Scientist: The target is a lipocalin-like domain-containing protein from Flavobacteriaceae, or possibly one domain of it: MKKVFILCSAMALGLFSSCSDDDSSDSPEDALIGSWQLTAEFENGEAYQLDACDLEETIIFKSGGTYEFIDYDPSQENENECVVDSDGAESGTWSMDSEGKLSITESGDDVETLEYSISGNQLTFISEDEYEGETDVYKTVYVKK

The starting design is a 63-residue minibinder: KEVVFVLSRSVYERLKARVRRLRRNVRFRPVRVDPSNDPVYVAVVAGRRDRRRVKRLIKELRQ

How does it sit on the target?

Colleague: Every structure and outcome here is a computational prediction, not a lab measurement. The binder's second helix presents Arg48, Arg51, Arg52, Arg53, Lys55, Arg56 and Lys59 to a target surface rich in acidic and aromatic residues. Its Lys1 and Val3 lie near target Asp87, while Arg21, in its first helix, reaches target Tyr131, Glu134 and Asp136.

Scientist: Binder Arg56 forms salt bridges with target Glu41, Asp54 and Glu57 and rests against Tyr48 and Leu50. Could Arg56→Thr weaken the interaction?

Colleague: Yes, it is predicted to weaken it. Threonine keeps only the contact with target Tyr48. A short, neutral side chain probably cannot replace arginine's reach and charge among those acids.

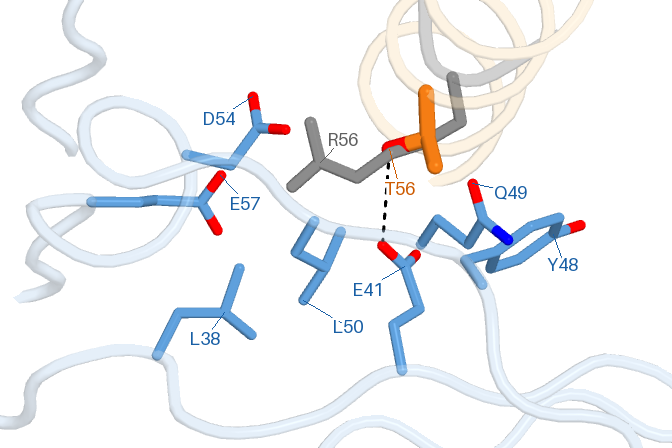
Arg56→Thr is shown near target Glu41, Tyr48, Asp54 and Glu57, with the old side chain gray, the new one orange and target residues blue. Throughout, dashed lines are the polar contacts of just the one model drawn; the text follows the consensus of the predictions, so the two can differ.

Scientist: Binder Lys59 pairs with target Asp51 and Asp54. True or false: Lys59→Arg would cost some binding.

Colleague: True, the prediction is weaker binding. Arginine keeps those partners and adds target Asp73 and the Tyr72 backbone, while binder Arg21 loses its bridge to target Glu134. The contacts don't clearly explain the drop.

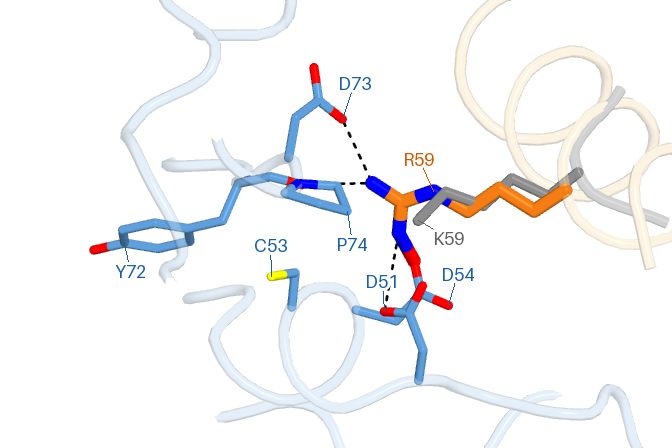
Lys59→Arg is shown with target Asp51, Asp54, Tyr72 and Asp73.

Scientist: Arg20, in the binder's first helix, only grazes target Tyr131 and Glu134. Does the Arg20→Glu variant hold on as well as before?

Colleague: Yes, about as well in the model. Glutamate makes no lasting contact, suggesting that this position is peripheral enough to accept a reversed charge. The starting design remains the best design so far.

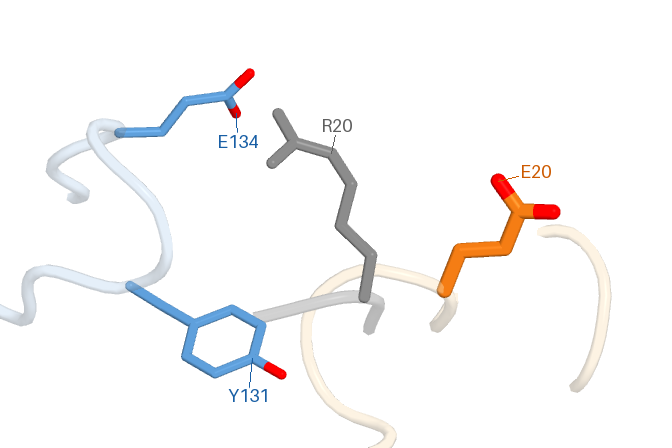
Arg20→Glu is shown with target Tyr131 and Glu134.

Scientist: Binder Lys55 bridges to target Asp71, Asp73 and Asp85. If I order Lys55→Arg, should I expect better or worse binding?

Colleague: Worse; predicted binding drops. Arginine keeps the bridges and adds a hydrogen bond to the target's Tyr72 backbone, but binder Val3 leaves target Asp87. Perhaps this cluster suits lysine's compact tip, though the contacts don't settle it.

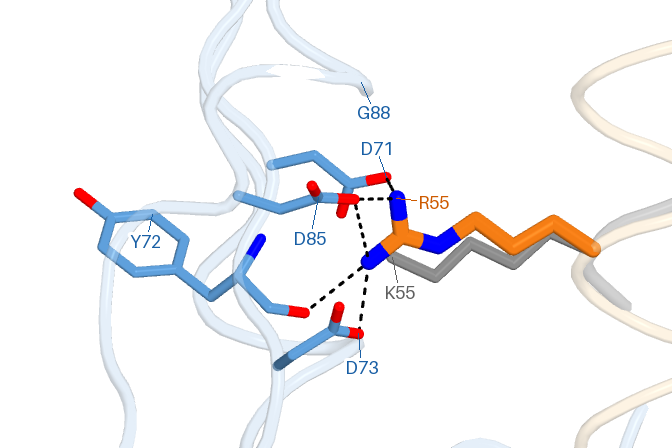
Lys55→Arg is shown with target Asp71, Tyr72, Asp73 and Asp85.

Scientist: Binder Arg52 pairs with target Glu41 and Glu57. Is Arg52→Thr tolerated without loss of affinity?

Colleague: No, computed affinity falls. Threonine merely brushes target Glu41 and Phe69, and the salt bridges disappear. The site seems to need a positive charge on a long side chain.

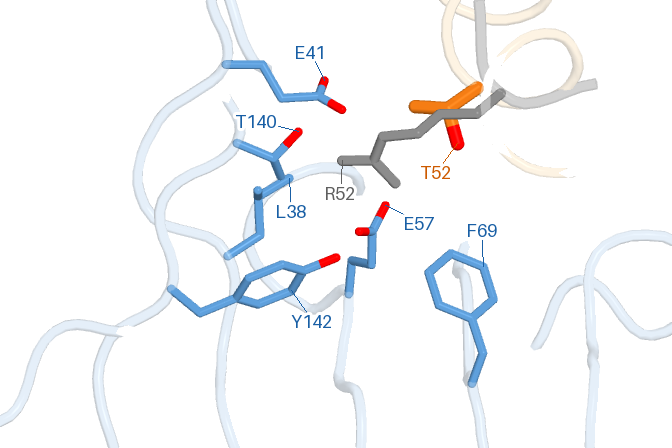
Arg52→Thr is shown with target Glu41, Glu57 and Phe69.

Scientist: Arg49, in the binder's second helix, makes only glancing contact with target Glu112, Ser127 and Glu128. How does Arg49→Val look for binding?

Colleague: Promising: predicted binding improves. Valine nestles against target Ser127 and Tyr138. Binder Arg52 also gains contact with target Phe69, and binder Arg53 bridges to target Asp136. A compact nonpolar group probably seats the helix better than a loosely engaged arginine. This swap is carried forward.

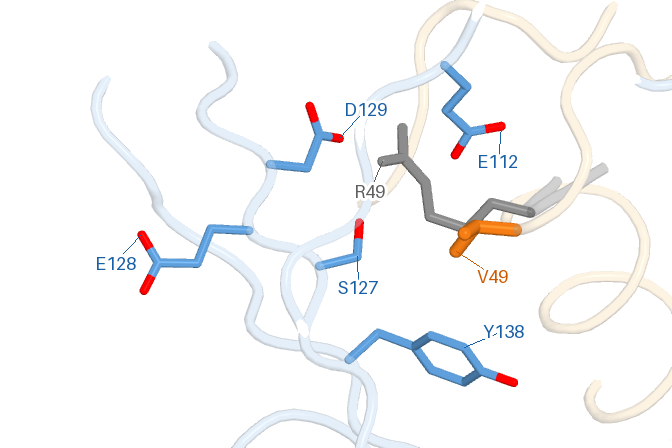
Arg49→Val is shown with target Glu112, Ser127, Glu128 and Tyr138.

Scientist: In that design, binder loop residue Arg24 pairs with target Asp129 and leans on Tyr131. Could Arg24→Leu weaken the interaction?

Colleague: Unlikely; it is predicted to strengthen it greatly. Leucine has no stable target contact, but binder Leu22 now meets target Glu43, while binder Arg53 loses its bridge to target Asp136. The effect may be indirect, through how the loop settles, as the contacts don't explain so large a gain. The best design so far now carries Val49 and Leu24.

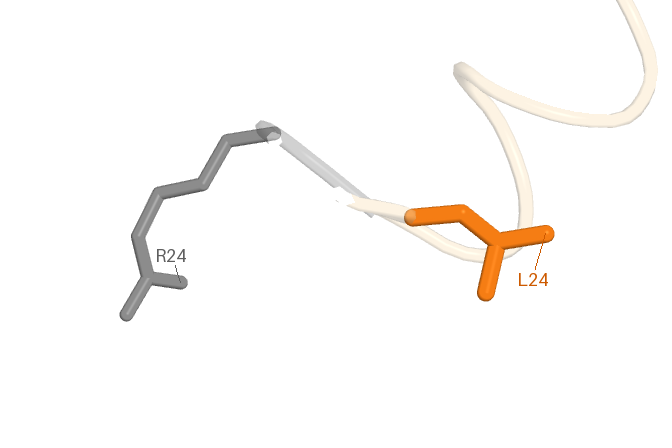
Arg24→Leu is shown with the old binder laid onto the new pose and no target residue close enough to draw.

Scientist: Binder Arg48 lies against target Glu90 and Ile104 and bridges to Glu112. True or false: Arg48→Phe would cost some binding.

Colleague: False; modelled binding stays about the same. The ring contacts target Phe69, Glu90, Ile104 and Leu114, and the residue's backbone hydrogen-bonds to target Glu112. Nonpolar packing plausibly makes up for the lost salt bridge. With no clear gain, Arg48 stays.

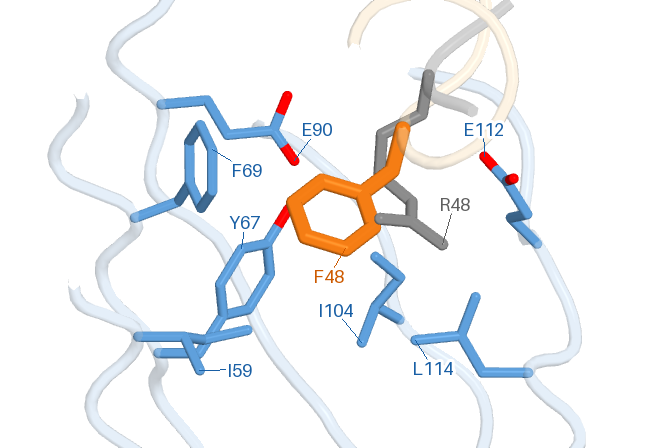
Arg48→Phe is shown with target Phe69, Glu90, Ile104, Glu112 and Leu114.

Scientist: Besides bridging to target Glu41 and Glu57, binder Arg52 now touches the target's Phe69 and hydrogen-bonds to its Tyr138 and Tyr142. Does the Arg52→Gln variant hold on as well?

Colleague: No, it is expected to hold on less well. Glutamine offers just a hydrogen bond to target Glu57. A neutral amide appears to be a poor substitute for a positive charge here.

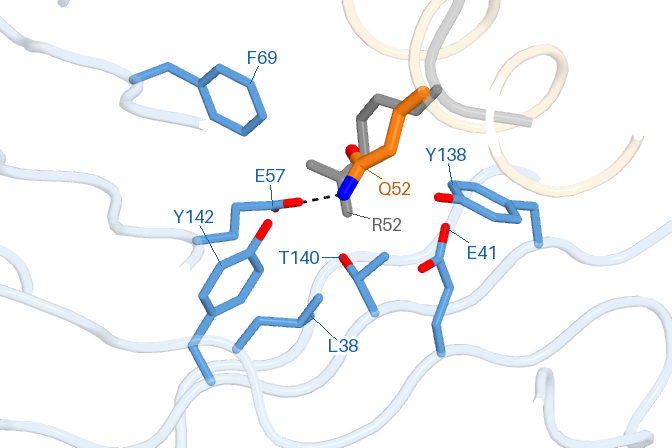
Arg52→Gln is shown with target Glu41, Glu57, Phe69, Tyr138 and Tyr142.

Scientist: Back at binder Lys55, which pairs with target Asp71, Asp73 and Asp85, I'm considering Lys55→Ser. Is it better or worse than the best design so far?

Colleague: Far worse; predicted binding drops sharply. Serine finds no steady partner, and binder Lys1 loses its contacts with target Asp87, Ala89 and Glu106. The likely cause is that the clustered aspartates are left without a countercharge.

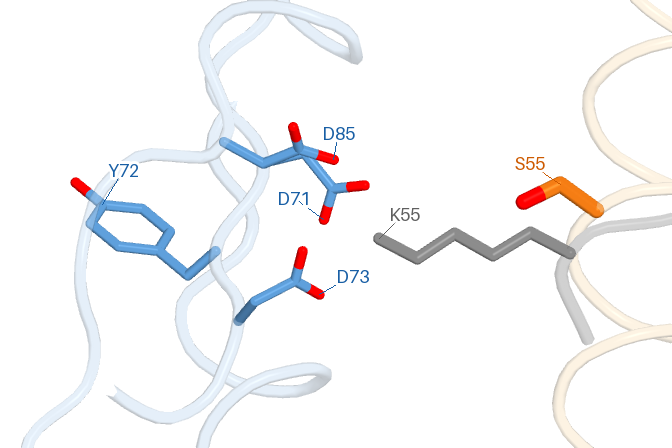
Lys55→Ser is shown with target Asp71, Asp73 and Asp85.

Scientist: Among those same aspartates, is Lys55→Thr tolerated without loss of affinity?

Colleague: No, the predicted loss is again large. Threonine also fails to engage the target, and new salt bridges elsewhere don't compensate. A small hydroxyl side chain apparently lacks both the length and the charge for this site.

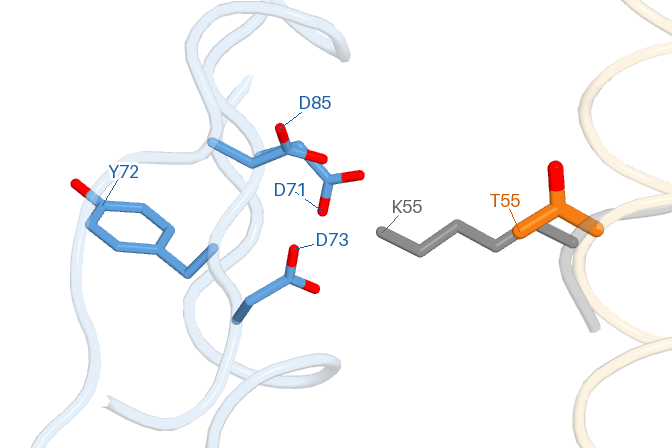
Lys55→Thr is shown with target Asp71, Asp73 and Asp85.

Scientist: Leu22, in the binder's first helix, rests against target Glu43 and Asp136. How does Leu22→Met look?

Colleague: Poor; computed binding deteriorates. Methionine keeps the contact with target Glu43 but not Asp136, and binder Arg23 loses its bridge to target Asp129. Branched leucine may steady this edge of the interface better than flexible methionine.

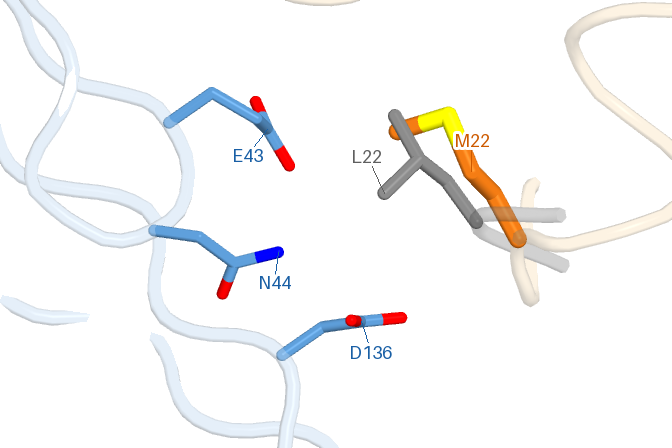
Leu22→Met is shown with target Glu43, Asn44 and Asp136.

Scientist: Binder Arg51 forms salt bridges with target Glu90 and Glu106. Could Arg51→Val weaken the interaction?

Colleague: Yes, severely, according to the prediction. Valine makes no lasting contact, and binder Lys1 loses its hold on target Glu106 and Asp109. Unlike Arg49, this arginine has firm acidic partners, which probably explains why the same swap fares so differently.

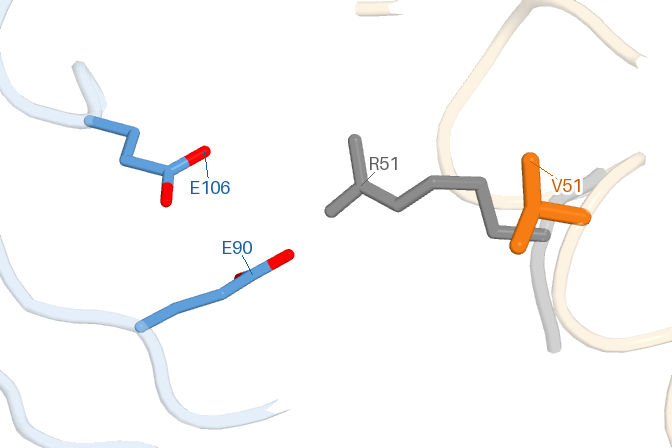
Arg51→Val is shown with target Glu90 and Glu106.

Scientist: The next trial returns to binder Arg52, set among target Glu41, Glu57 and the nearby aromatic rings. True or false: Arg52→Lys would cost some binding.

Colleague: False; predicted binding is retained. Lysine keeps the bridge to target Glu57, the contact with Phe69 and the hydrogen bond to Tyr142. Set beside threonine and glutamine, this suggests that a long, positive side chain matters more than arginine's exact shape. Arg52 stays.

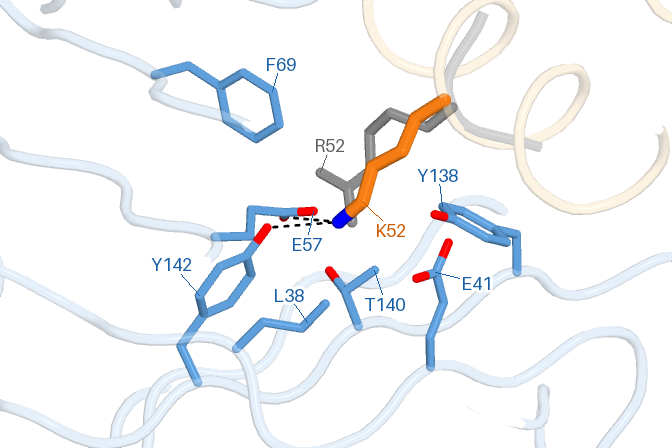
Arg52→Lys is shown with target Glu41, Glu57, Phe69 and Tyr142.

Scientist: Binder Lys59 still pairs with target Asp51 and Asp54. Does the Lys59→Glu variant hold on as well as before?

Colleague: No, it is predicted to hold on far less well. Its placement on the target is too uncertain to describe contacts. Repulsion between glutamate and those aspartates is a reasonable guess.

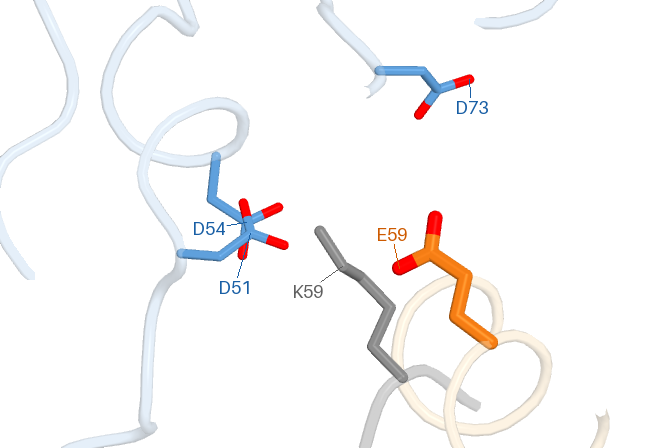
Lys59→Glu is shown with target Asp51, Asp54 and Asp73.

Scientist: Binder Arg53 now bridges to target Glu43 and lies against Tyr138. If I order Arg53→Tyr, would it bind better or worse?

Colleague: Much worse in the model. Tyrosine still meets target Tyr138, but the salt bridge goes. Binder Leu22 also loses target Glu43, and binder Arg52 loses target Phe69 and Tyr138. Aromatic contact alone seems unable to hold this region together.

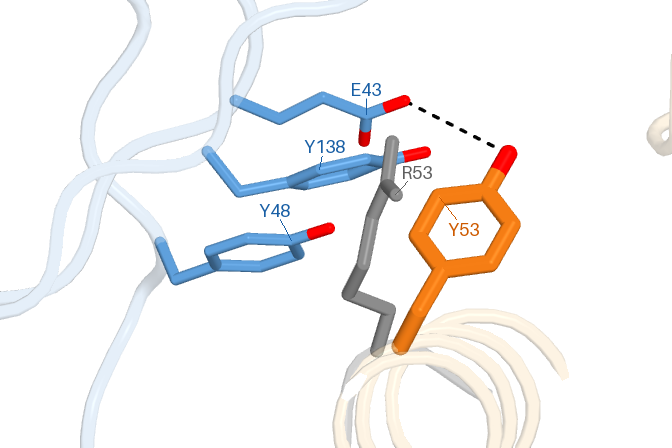
Arg53→Tyr is shown with target Glu43, Tyr48 and Tyr138.

Scientist: At that same spot by target Glu43 and Tyr138, is Arg53→Phe tolerated?

Colleague: No, predicted affinity falls steeply. No reliable bound arrangement emerges, so the new contacts are unknown. Together with tyrosine, it suggests that a rigid, uncharged ring cannot do arginine's job here.

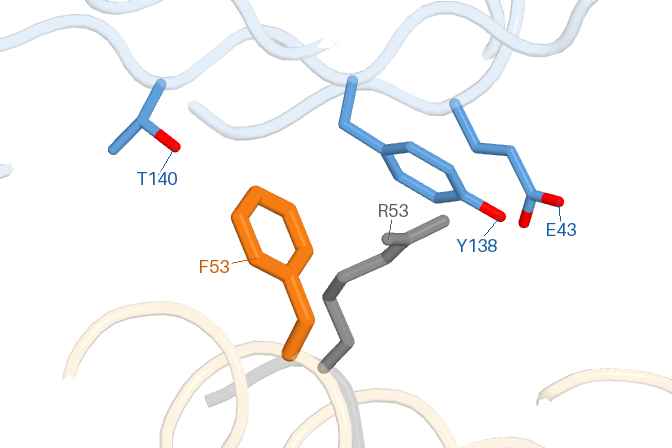
Arg53→Phe is shown with target Glu43, Tyr138 and Thr140.

Scientist: And where binder Arg52 pairs with target Glu41 and Glu57, how does Arg52→Asp look?

Colleague: Very poor; modelled binding deteriorates greatly. Aspartate puts a negative charge close to target Glu41, Glu57 and Asp71. Attraction presumably turns to repulsion, which would explain a larger loss than with the neutral replacements.

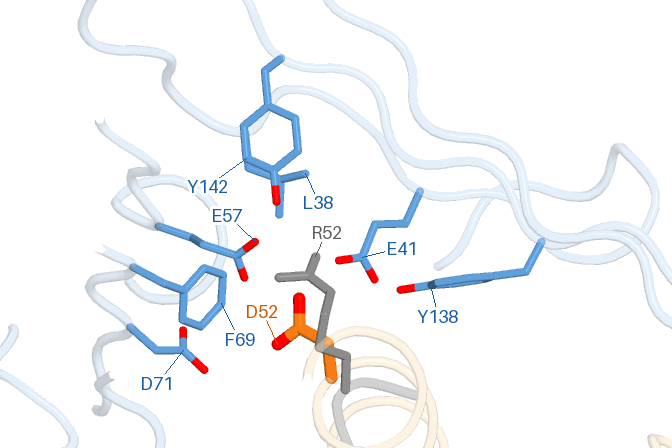
Arg52→Asp is shown with target Glu41, Glu57 and Asp71.

Scientist: Binder loop residue Asn25 has no consistent contact with the target. Could Asn25→Asp weaken the interaction?

Colleague: Unlikely; it is expected to stay similar. Aspartate doesn't engage the target either, so its charge is probably too far away to matter. The swap is not carried forward.

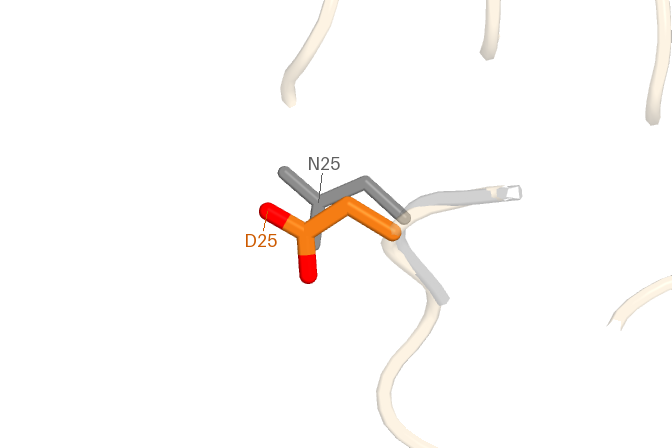
Asn25→Asp is shown with no target residue close enough to draw.

Scientist: Which design comes out best overall?

Colleague: The one carrying Arg49→Val and Arg24→Leu. It is predicted to bind far better than the starting design, and its interface is modelled with confidence. Its sequence is: KEVVFVLSRSVYERLKARVRRLRLNVRFRPVRVDPSNDPVYVAVVAGRVDRRRVKRLIKELRQ

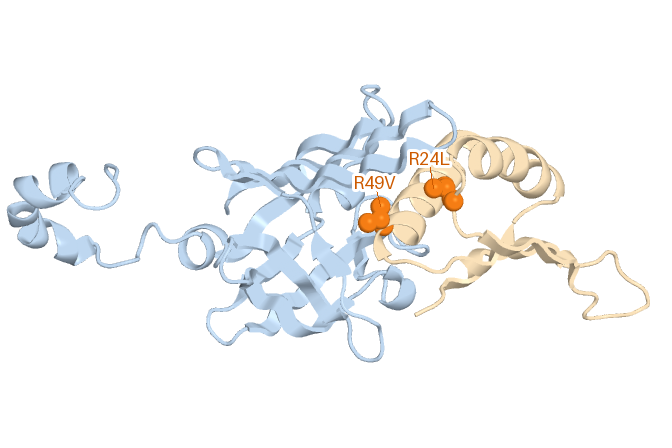
The whole final complex is shown with the target pale blue, the binder pale orange and the side chains from Arg24→Leu and Arg49→Val as orange spheres.

Scientist: So what does this target want from a binder?

Colleague: The predictions favor a helix that delivers long, positive side chains to the target's acidic clusters. Binder Arg51 serves target Glu90 and Glu106, binder Arg53 serves target Glu43, and binder Arg56 serves target Glu41, Asp54 and Glu57. Binder position 52 takes arginine or lysine. At binder positions 55 and 59, lysine is favored even over arginine, so charge alone is not enough, and extra contacts need not mean a better design.

Nonpolar residues suit selected binder positions. Valine at 49 fits against target Tyr138, leucine is favored over methionine at 22, and leucine at 24 helps greatly, apparently indirectly. Position 48 accepts arginine or phenylalanine beside target Ile104.

The predictions argue against short, neutral side chains at binder positions 51, 52, 55 and 56, glutamine at 52, and tyrosine or phenylalanine at 53. Negative charge is tolerated at the peripheral positions 20 and 25, but is strongly disfavored at 52 and 59, which face the target's own acids.